# Minibinder edits against a cyanobacterial nucleotidyltransferase domain

The target was a polymerase beta nucleotidyltransferase domain-containing protein from Cyanophyceae.

Target sequence: MQSYILGARAREKVQLAQLKQRQNQGLEIAKQAAKLLRQEFGATRVILFGSMLKPHIHKNSDIDLAVWNLPKSDYFQAVGKLQGLSEFEIDLIEPDKAPAYIIEAIAQGIEI

Starting binder: EEKIEELERLLDELIEAAKKDPDRFWRIARRNRKKLIKYYKESVKDERIQLLISLIFALFQFFRRFRGHPRGREKEFEEGLEEIEERFKKILQ

Predicted structure:
């Protein structure tokens, strides 16, 4: 009884540590994405919000970014460049087109 | 060229799945994501291929936004798919 319970707890600790490492990688990718948006596309403000800011992520958690002053003609090119940075899914949000629940989520985010 | 035809076929499959079978859409997207990133990086000198791949990535993002789709947004969804198709066509011209 106790030995298989200890094995399950050890496996859980490894899984939580792997998710934390993945979250740290996602935060670094988000910073690279924000820098790219400012430097290559002239964006003035980028906010990271959503699941990357939670205490623990899920395996399929994506990176949610809100961007200001991205020219509309550059949106698809920006999406492509951001997705080329890593295997993380990145969701690039234009706040002037976002629904109210997304605006509320952005308000709980952090500027990066 | 052959990559453009492959990307065109992939877009057609993705649009059809987006309308009829969301689980099939996710399977196609997951199956092709690594290859699309590889094509994007290899095509640094081919702006047209990079733009086509960027549209497919935008389609992935757009479809994620409608996962758990609220009622009354069906027209918005269909218009978004049409815009992506129109932009794809324009790049090929």
């Amino acid at each position: 009884m106790q030995s298989y319970i200890l094995g399950a707890r050890a496996r859980e600790k490894v899984q939580l540590a792997q998710l934390k490492q993945r979250q740290n990688q996602g935060l670094e990718i988000a910073k690279q994405a924000a820098k790219l948006l400012r430097q290559e596309f002239g964006a003035t403000r980028v906010i990271l919000f959503g699941s990357m800011l939670k205490p623990h992520i899920h395996k399929n958690s994506d990176i949610d970014l809100a961007v200001w002053n991205l020219p509309k003609s550059d949106y698809f090119q920006a999406v492509g460049k951001l997705q080329g940075l890593s295997e993380f899914e990145i969701d690039l949000i234009e706040p002037d087109k976002a629904p109210a629940y997304i605006i509320e989520a952005i308000a709980q985010g952090i500027e990066i | 060229e052959e990559k453009i035809e492959e990307l065109e076929r992939l877009l057609d499959e993705l649009i059809e799945a987006a309308k009829k079978d969301p689980d099939r859409f996710w399977r196609i997207a997951r199956r092709n994501r690594k290859k699309l990133i590889k094509y994007y990086k290899e095509s640094v000198k081919d702006e047209r291929i990079q733009l086509l791949i960027s549209l497919i990535f935008a389609l992935f993002q757009f479809f994620r936004r409608f996962r758990g789709h609220p009622r009354g947004r069906e027209k918005e969804f269909e218009e978004g798919l049409e815009e992506i198709e129109e932009r794809f066509k324009k790049i090929l011209q």

All structures and binding effects described here were computed, and none were measured.

## 1. R65N

For this binder, R65N was predicted to hinder binding. Arg65, on binder helix 3, had formed a salt bridge with target Asp91 and hydrogen bonds to Tyr75 and the Leu92 backbone. The shorter, neutral Asn held none of these, and binder Arg33 also lost its salt bridge to target Glu89. The starting design remained the baseline.

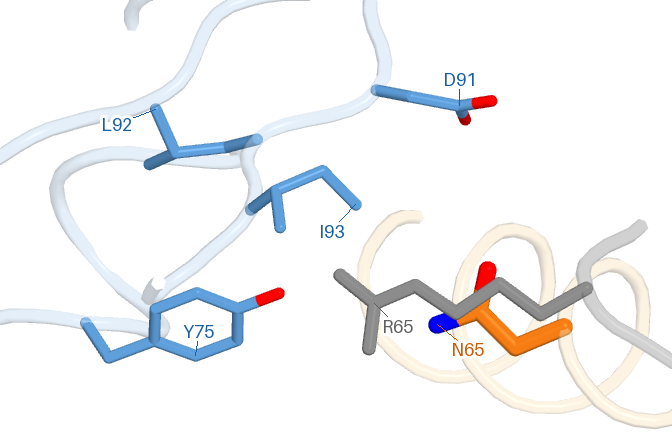
R65N near target Tyr75, Asp91 and Leu92, with the old side chain gray, the new one orange and target residues blue. These views use one predicted model apiece and draw its polar contacts as dashes; a bond that most other predictions lack is treated as absent in the text.

## 2. R65K

Per the model, R65K probably impaired recognition of the target. Lys kept the positive charge but made no lasting contact. Charge alone thus seemed insufficient here, perhaps because Arg's guanidinium group can engage several partners at once. The edit was dropped.

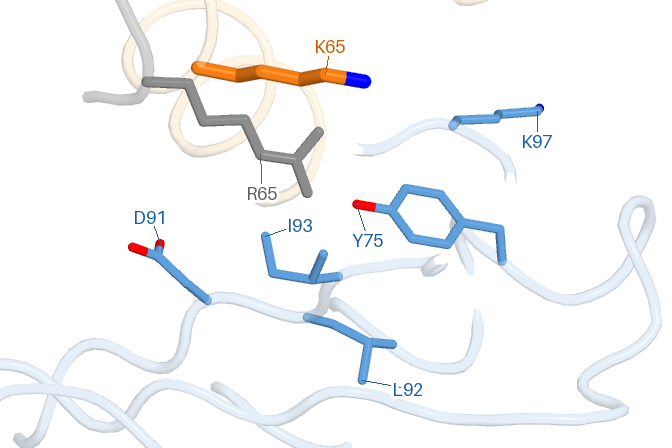
R65K near target Tyr75, Asp91, Leu92 and Lys97.

## 3. K41R

Given K41R, the model expected improved binding. Lys41, on binder helix 2, had only grazed target Gly84, whereas Arg hydrogen-bonded to the backbone of Gly84 and Leu85. Carbonyls at the end of a helix often lack partners, which may explain why a longer donor suited this spot. This candidate became the baseline.

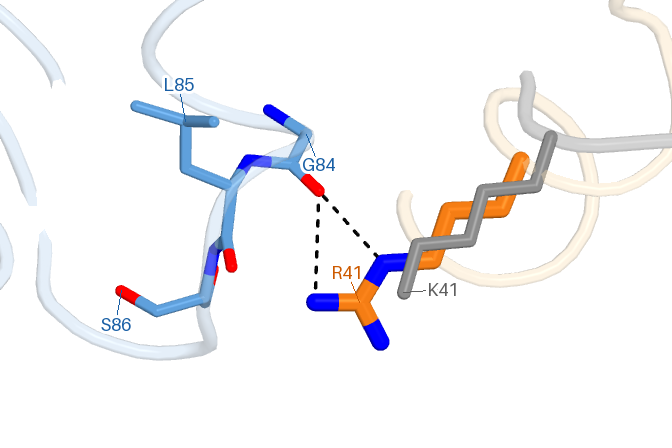
R41 from the K41R edit beside target Gly84, Leu85 and Ser86.

## 4. L81I

The short version for L81I: likely better binding. Neither side chain at this position on binder helix 4 held a target contact, but binder Arg73 began packing against target Pro99. Any benefit was presumably indirect, perhaps a shift in how the helix sat. The edit was carried forward.

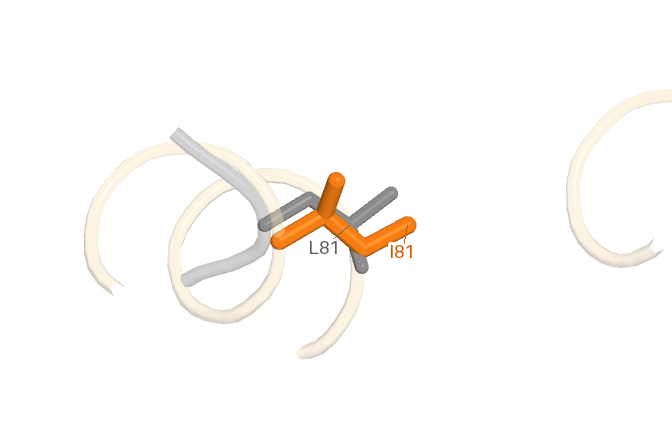
L81I, with no target residue close enough to draw.

## 5. R73E

The complex formed by the target and the binder bearing R73E was likely no different in strength from the baseline complex. Arg73, on binder helix 4, had rested against target Pro99 and hydrogen-bonded to Tyr101. Glu gave up Pro99, but kept a hydrogen bond to Tyr101 and packed against it.

Binder Arg65 lost its polar contacts and leaned on target Ile93, while binder Arg64 bridged to Asp91 and binder Arg33 bonded to the Phe88 backbone. These gains may have offset the losses. The baseline stayed.

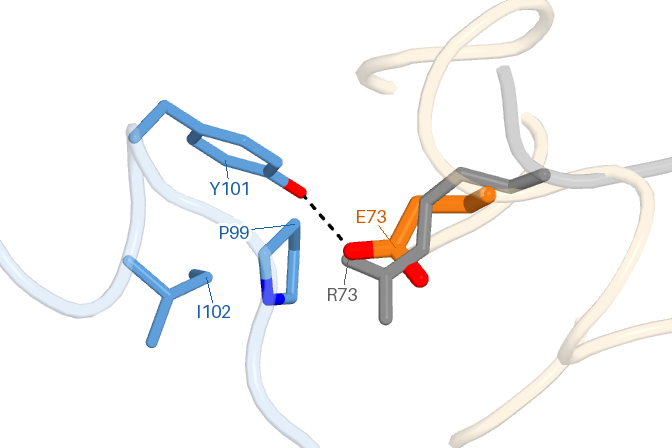
R73E near target Pro99, Tyr101 and Ile102.

## 6. E76V

Edited by E76V, the binder was predicted to bind less strongly. Neither Glu nor Val at this helix 4 position engaged the target, although the salt bridge to target Asp91 passed from binder Arg65 to Arg64. The contacts gave no clear explanation, but Val's low helix propensity may have contributed. The edit was discarded.

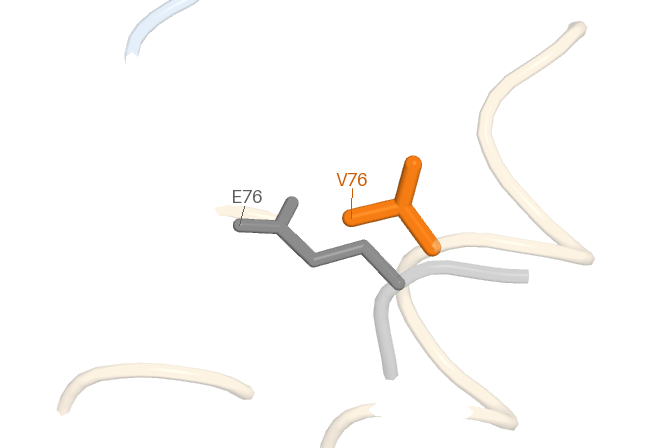
E76V, with no target residue within drawing range.

## 7. Y40N and S54H

For this binder, Y40N with S54H was predicted to hinder binding severely. Tyr40, on binder helix 2, had lain against target Gly80 and Lys81 and hydrogen-bonded to the Lys81 backbone. Asn merely brushed Gly84. On binder helix 3, Ser54 had lightly touched the same target helix, and the larger His now pressed against Gly80 and Lys81.

Binder Lys34, Leu51 and His69 also lost packing against target Glu87, Gln77 and Tyr101, respectively. Removing the Tyr ring, crowding position 54 or both could have been responsible. Neither edit was kept.

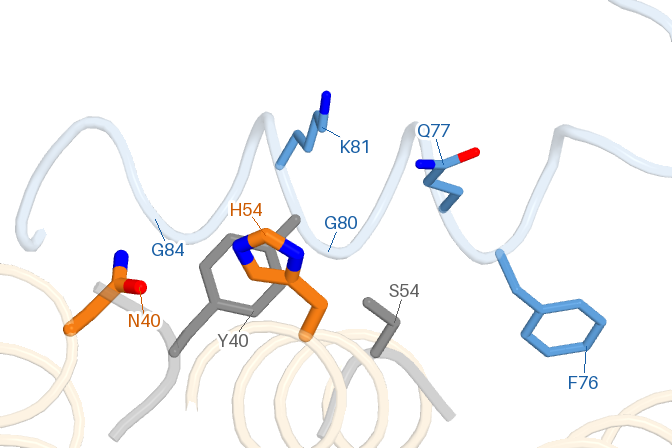
Y40N and S54H near target Phe76, Gln77, Gly80, Lys81 and Gly84.

## 8. H69G

Per the model, H69G probably impaired recognition of the target. His69, in the binder loop between helices 3 and 4, had packed against target Tyr101 and hydrogen-bonded to it. Gly had no side chain to do either, and binder Arg73 lost touch with target Pro99. The His ring plausibly helped anchor this edge, and it was retained.

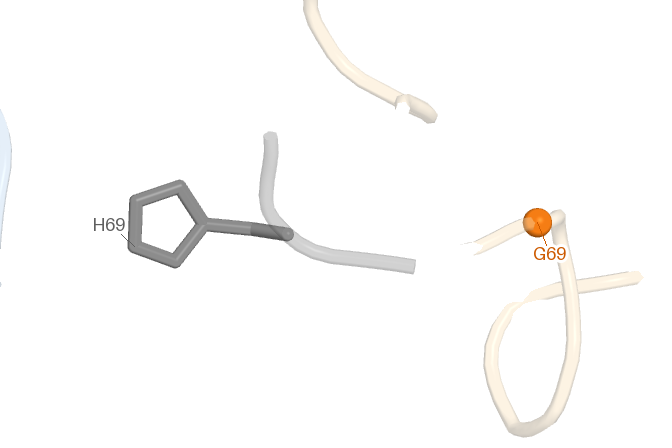
H69G, with the old binder laid onto the new pose and no target residue near enough to draw.

## 9. H69M and E83Q

Given H69M and E83Q, the model expected diminished binding. Binder Met69 packed against target Pro99 and Tyr101 but lacked the hydrogen bond His had made. On binder helix 4, Gln83 lost the packing that Glu had provided against target Phe76. Either loss might have mattered, and the baseline was unchanged.

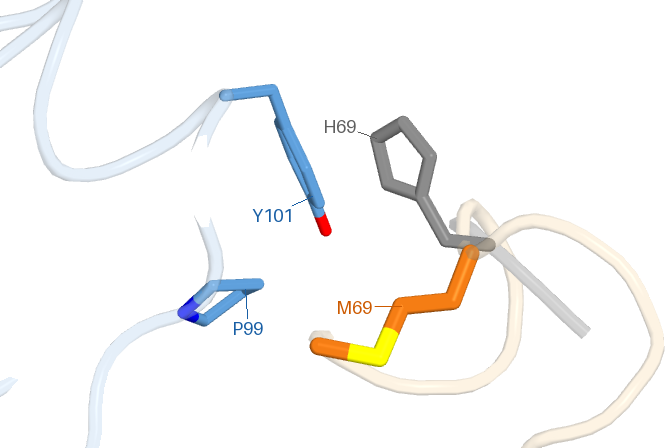
H69M beside target Pro99 and Tyr101.

## 10. S54K

The short version for S54K: likely much worse binding. The model could not place this candidate on the target with confidence, so its contacts were unknown. Binder Ser54 had sat close to target Phe76, Gln77, Val79 and Gly80, probably leaving too little room for a long, charged side chain. That reading also fitted the earlier His candidate. Ser was retained.

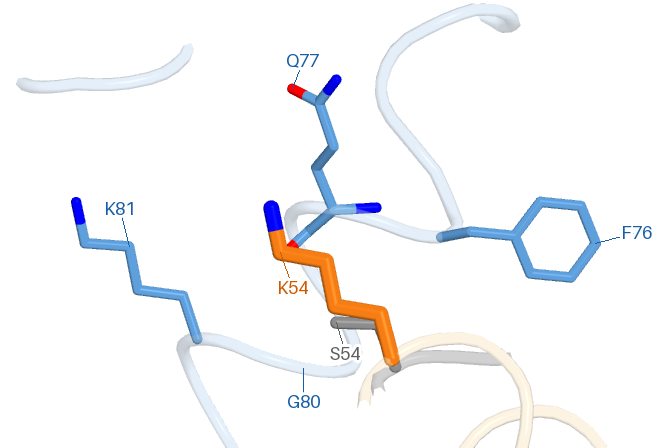
S54K laid onto the earlier design's pose, near target Phe76, Gln77, Gly80 and Lys81.

## 11. R33K and Y40W

The complex with the binder bearing R33K and Y40W was likely far looser than the baseline complex. On binder helix 2, Lys33 preserved Arg's packing against target Glu87 and Glu89 and its hydrogen bond to the Glu87 backbone, and it formed a salt bridge with Glu89.

Binder Trp40 covered target Gly80, Lys81 and Gly84 but lost Tyr's hydrogen bond to the Lys81 backbone, and binder Leu51 came away from target Gln77. The bulkier ring was a plausible cause, though neither edit was tested alone. Both were dropped.

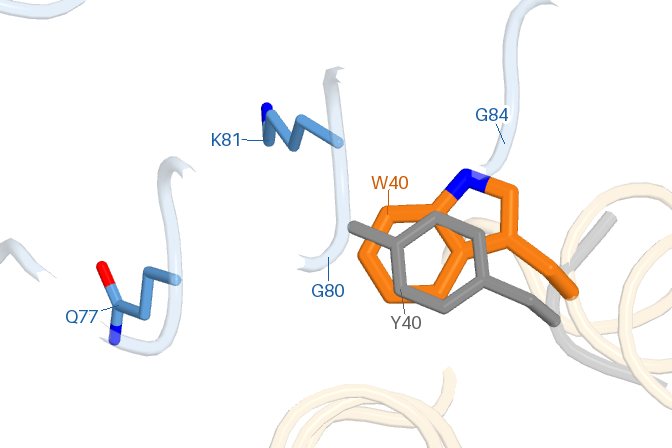
Y40W near target Gln77, Gly80, Lys81 and Gly84.

## 12. K34R

Edited by K34R, the binder was predicted to bind about as strongly as before. Lys34, on binder helix 2, had packed against target Glu87, and Arg added a salt bridge to it. Exposed ion pairs compete with water, which may be why this one brought no clear gain. The baseline stayed.

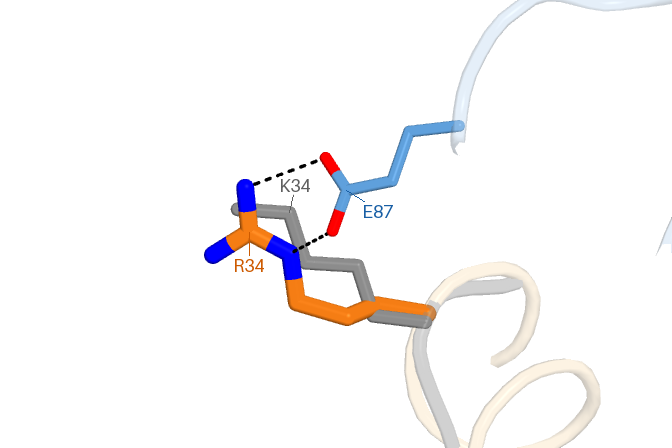
K34R beside target Glu87.

## 13. R65Y

For this binder, R65Y was predicted to hinder binding severely. Tyr packed against target Ile102 and abandoned Arg's network with Tyr75, Asp91 and Leu92. Binder Arg64 picked up Asp91, apparently without compensating, and binder Ile37 lost contact with target Glu87. As with Asn and Lys, the missing guanidinium group offered a likely explanation. Arg65 was retained.

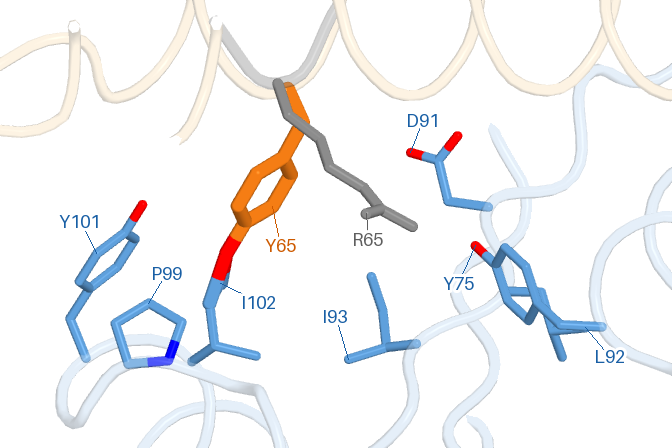
R65Y near target Tyr75, Asp91, Leu92 and Ile102.

## 14. E1S and R73W

Per the model, E1S with R73W probably enhanced recognition of the target. The binder's first residue made no lasting target contact before or after. Binder Trp73 kept Arg's contact with target Pro99 and hydrogen bond to Tyr101, while extending its packing to Ile93, Ala98 and Ile102. An indole suits such a patch because it combines a broad nonpolar face with a hydrogen-bond donor.

Binder Phe62 also gained packing against target Tyr75, and binder Gln61 bonded to the Ile90 backbone. Trp seemed the likelier contributor, but no candidate isolated it. Both edits entered the baseline.

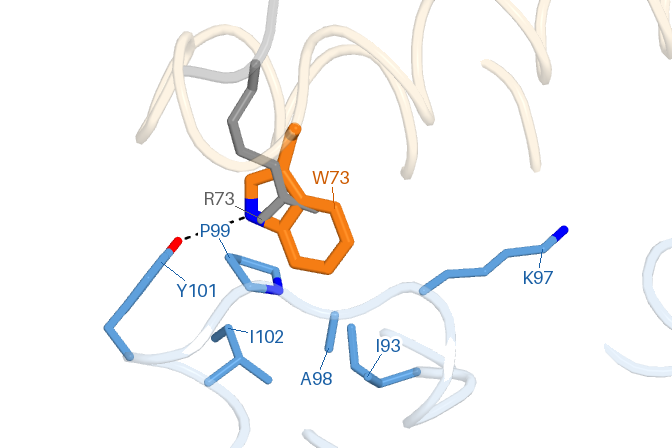
R73W among target Ile93, Ala98, Pro99, Tyr101 and Ile102.

## 15. K34R and R87F

Given K34R and R87F, the model expected essentially unaltered binding. Binder Arg34 exchanged packing against target Glu87 for a salt bridge. On binder helix 4, Phe87 still packed against target Phe76 but lost Arg's hydrogen bond to the Ser73 backbone. Since K34R alone had looked neutral, Phe87 was probably tolerated too. Neither edit was adopted.

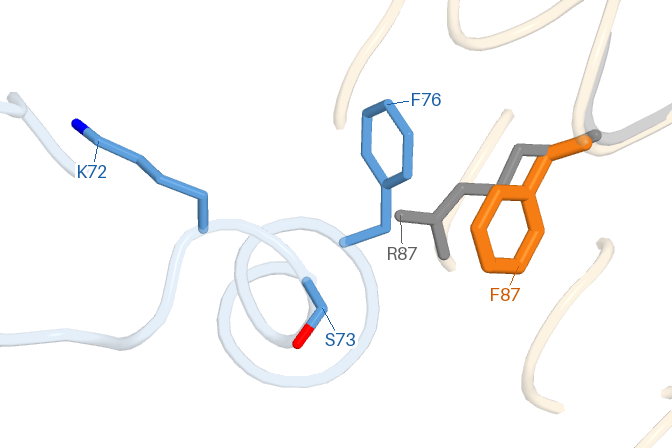
R87F near target Lys72, Ser73 and Phe76.

## 16. E16D

The short version for E16D: likely no change in binding. Neither acidic side chain at this position on binder helix 1 engaged the target. Binder Gln61 lost packing against target Val79, with no evident cost. The baseline stayed.

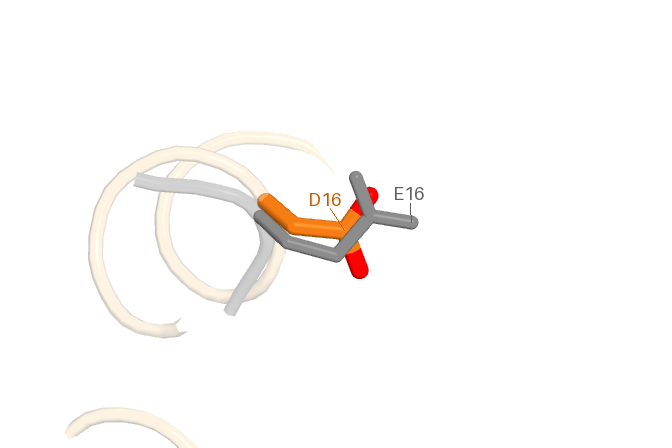
E16D, with no target residue close enough to show.

## The resulting design

The best design was candidate 14, carrying E1S, K41R, L81I and R73W. It was predicted to bind far better than the starting binder, and its interface was modelled with confidence.

Final binder: SEKIEELERLLDELIEAAKKDPDRFWRIARRNRKKLIKYYRESVKDERIQLLISLIFALFQFFRRFRGHPRGWEKEFEEGIEEIEERFKKILQ

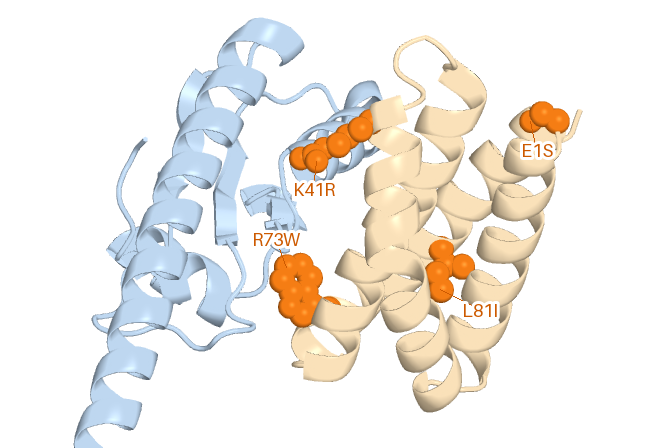
The final complex, with the target pale blue, the binder pale orange and side chains that differ from the start as orange spheres.

## What the predictions favored

Along the target's helix, the predictions favored Tyr at binder position 40 over Gly80 and Lys81, a small Ser at 54, and Arg at 41 donating to the Gly84 and Leu85 backbone. Target Phe76 was surrounded by binder Leu55, Ala58, Phe62, Glu83, Ile84 and Arg87, though most of these went untested.

The target's strand and adjoining loop called for polar partners. Binder Arg65 and Gln61 engaged target Tyr75, Asp91 and Leu92, while binder Arg33 and Arg64 paired with target Glu89. Around target Pro99 and Tyr101, the favored arrangement was binder His69 together with Trp73, a large ring that could also hydrogen-bond. Binder Ile81 appeared to help indirectly.

The predictions argued against replacing binder Arg65 even with Lys, adding bulk at 54, removing the side chain at 69 or placing Val at 76. Both candidates that replaced binder Tyr40 fared much worse, although each carried another edit. An added salt bridge to target Glu87 offered no clear predicted benefit.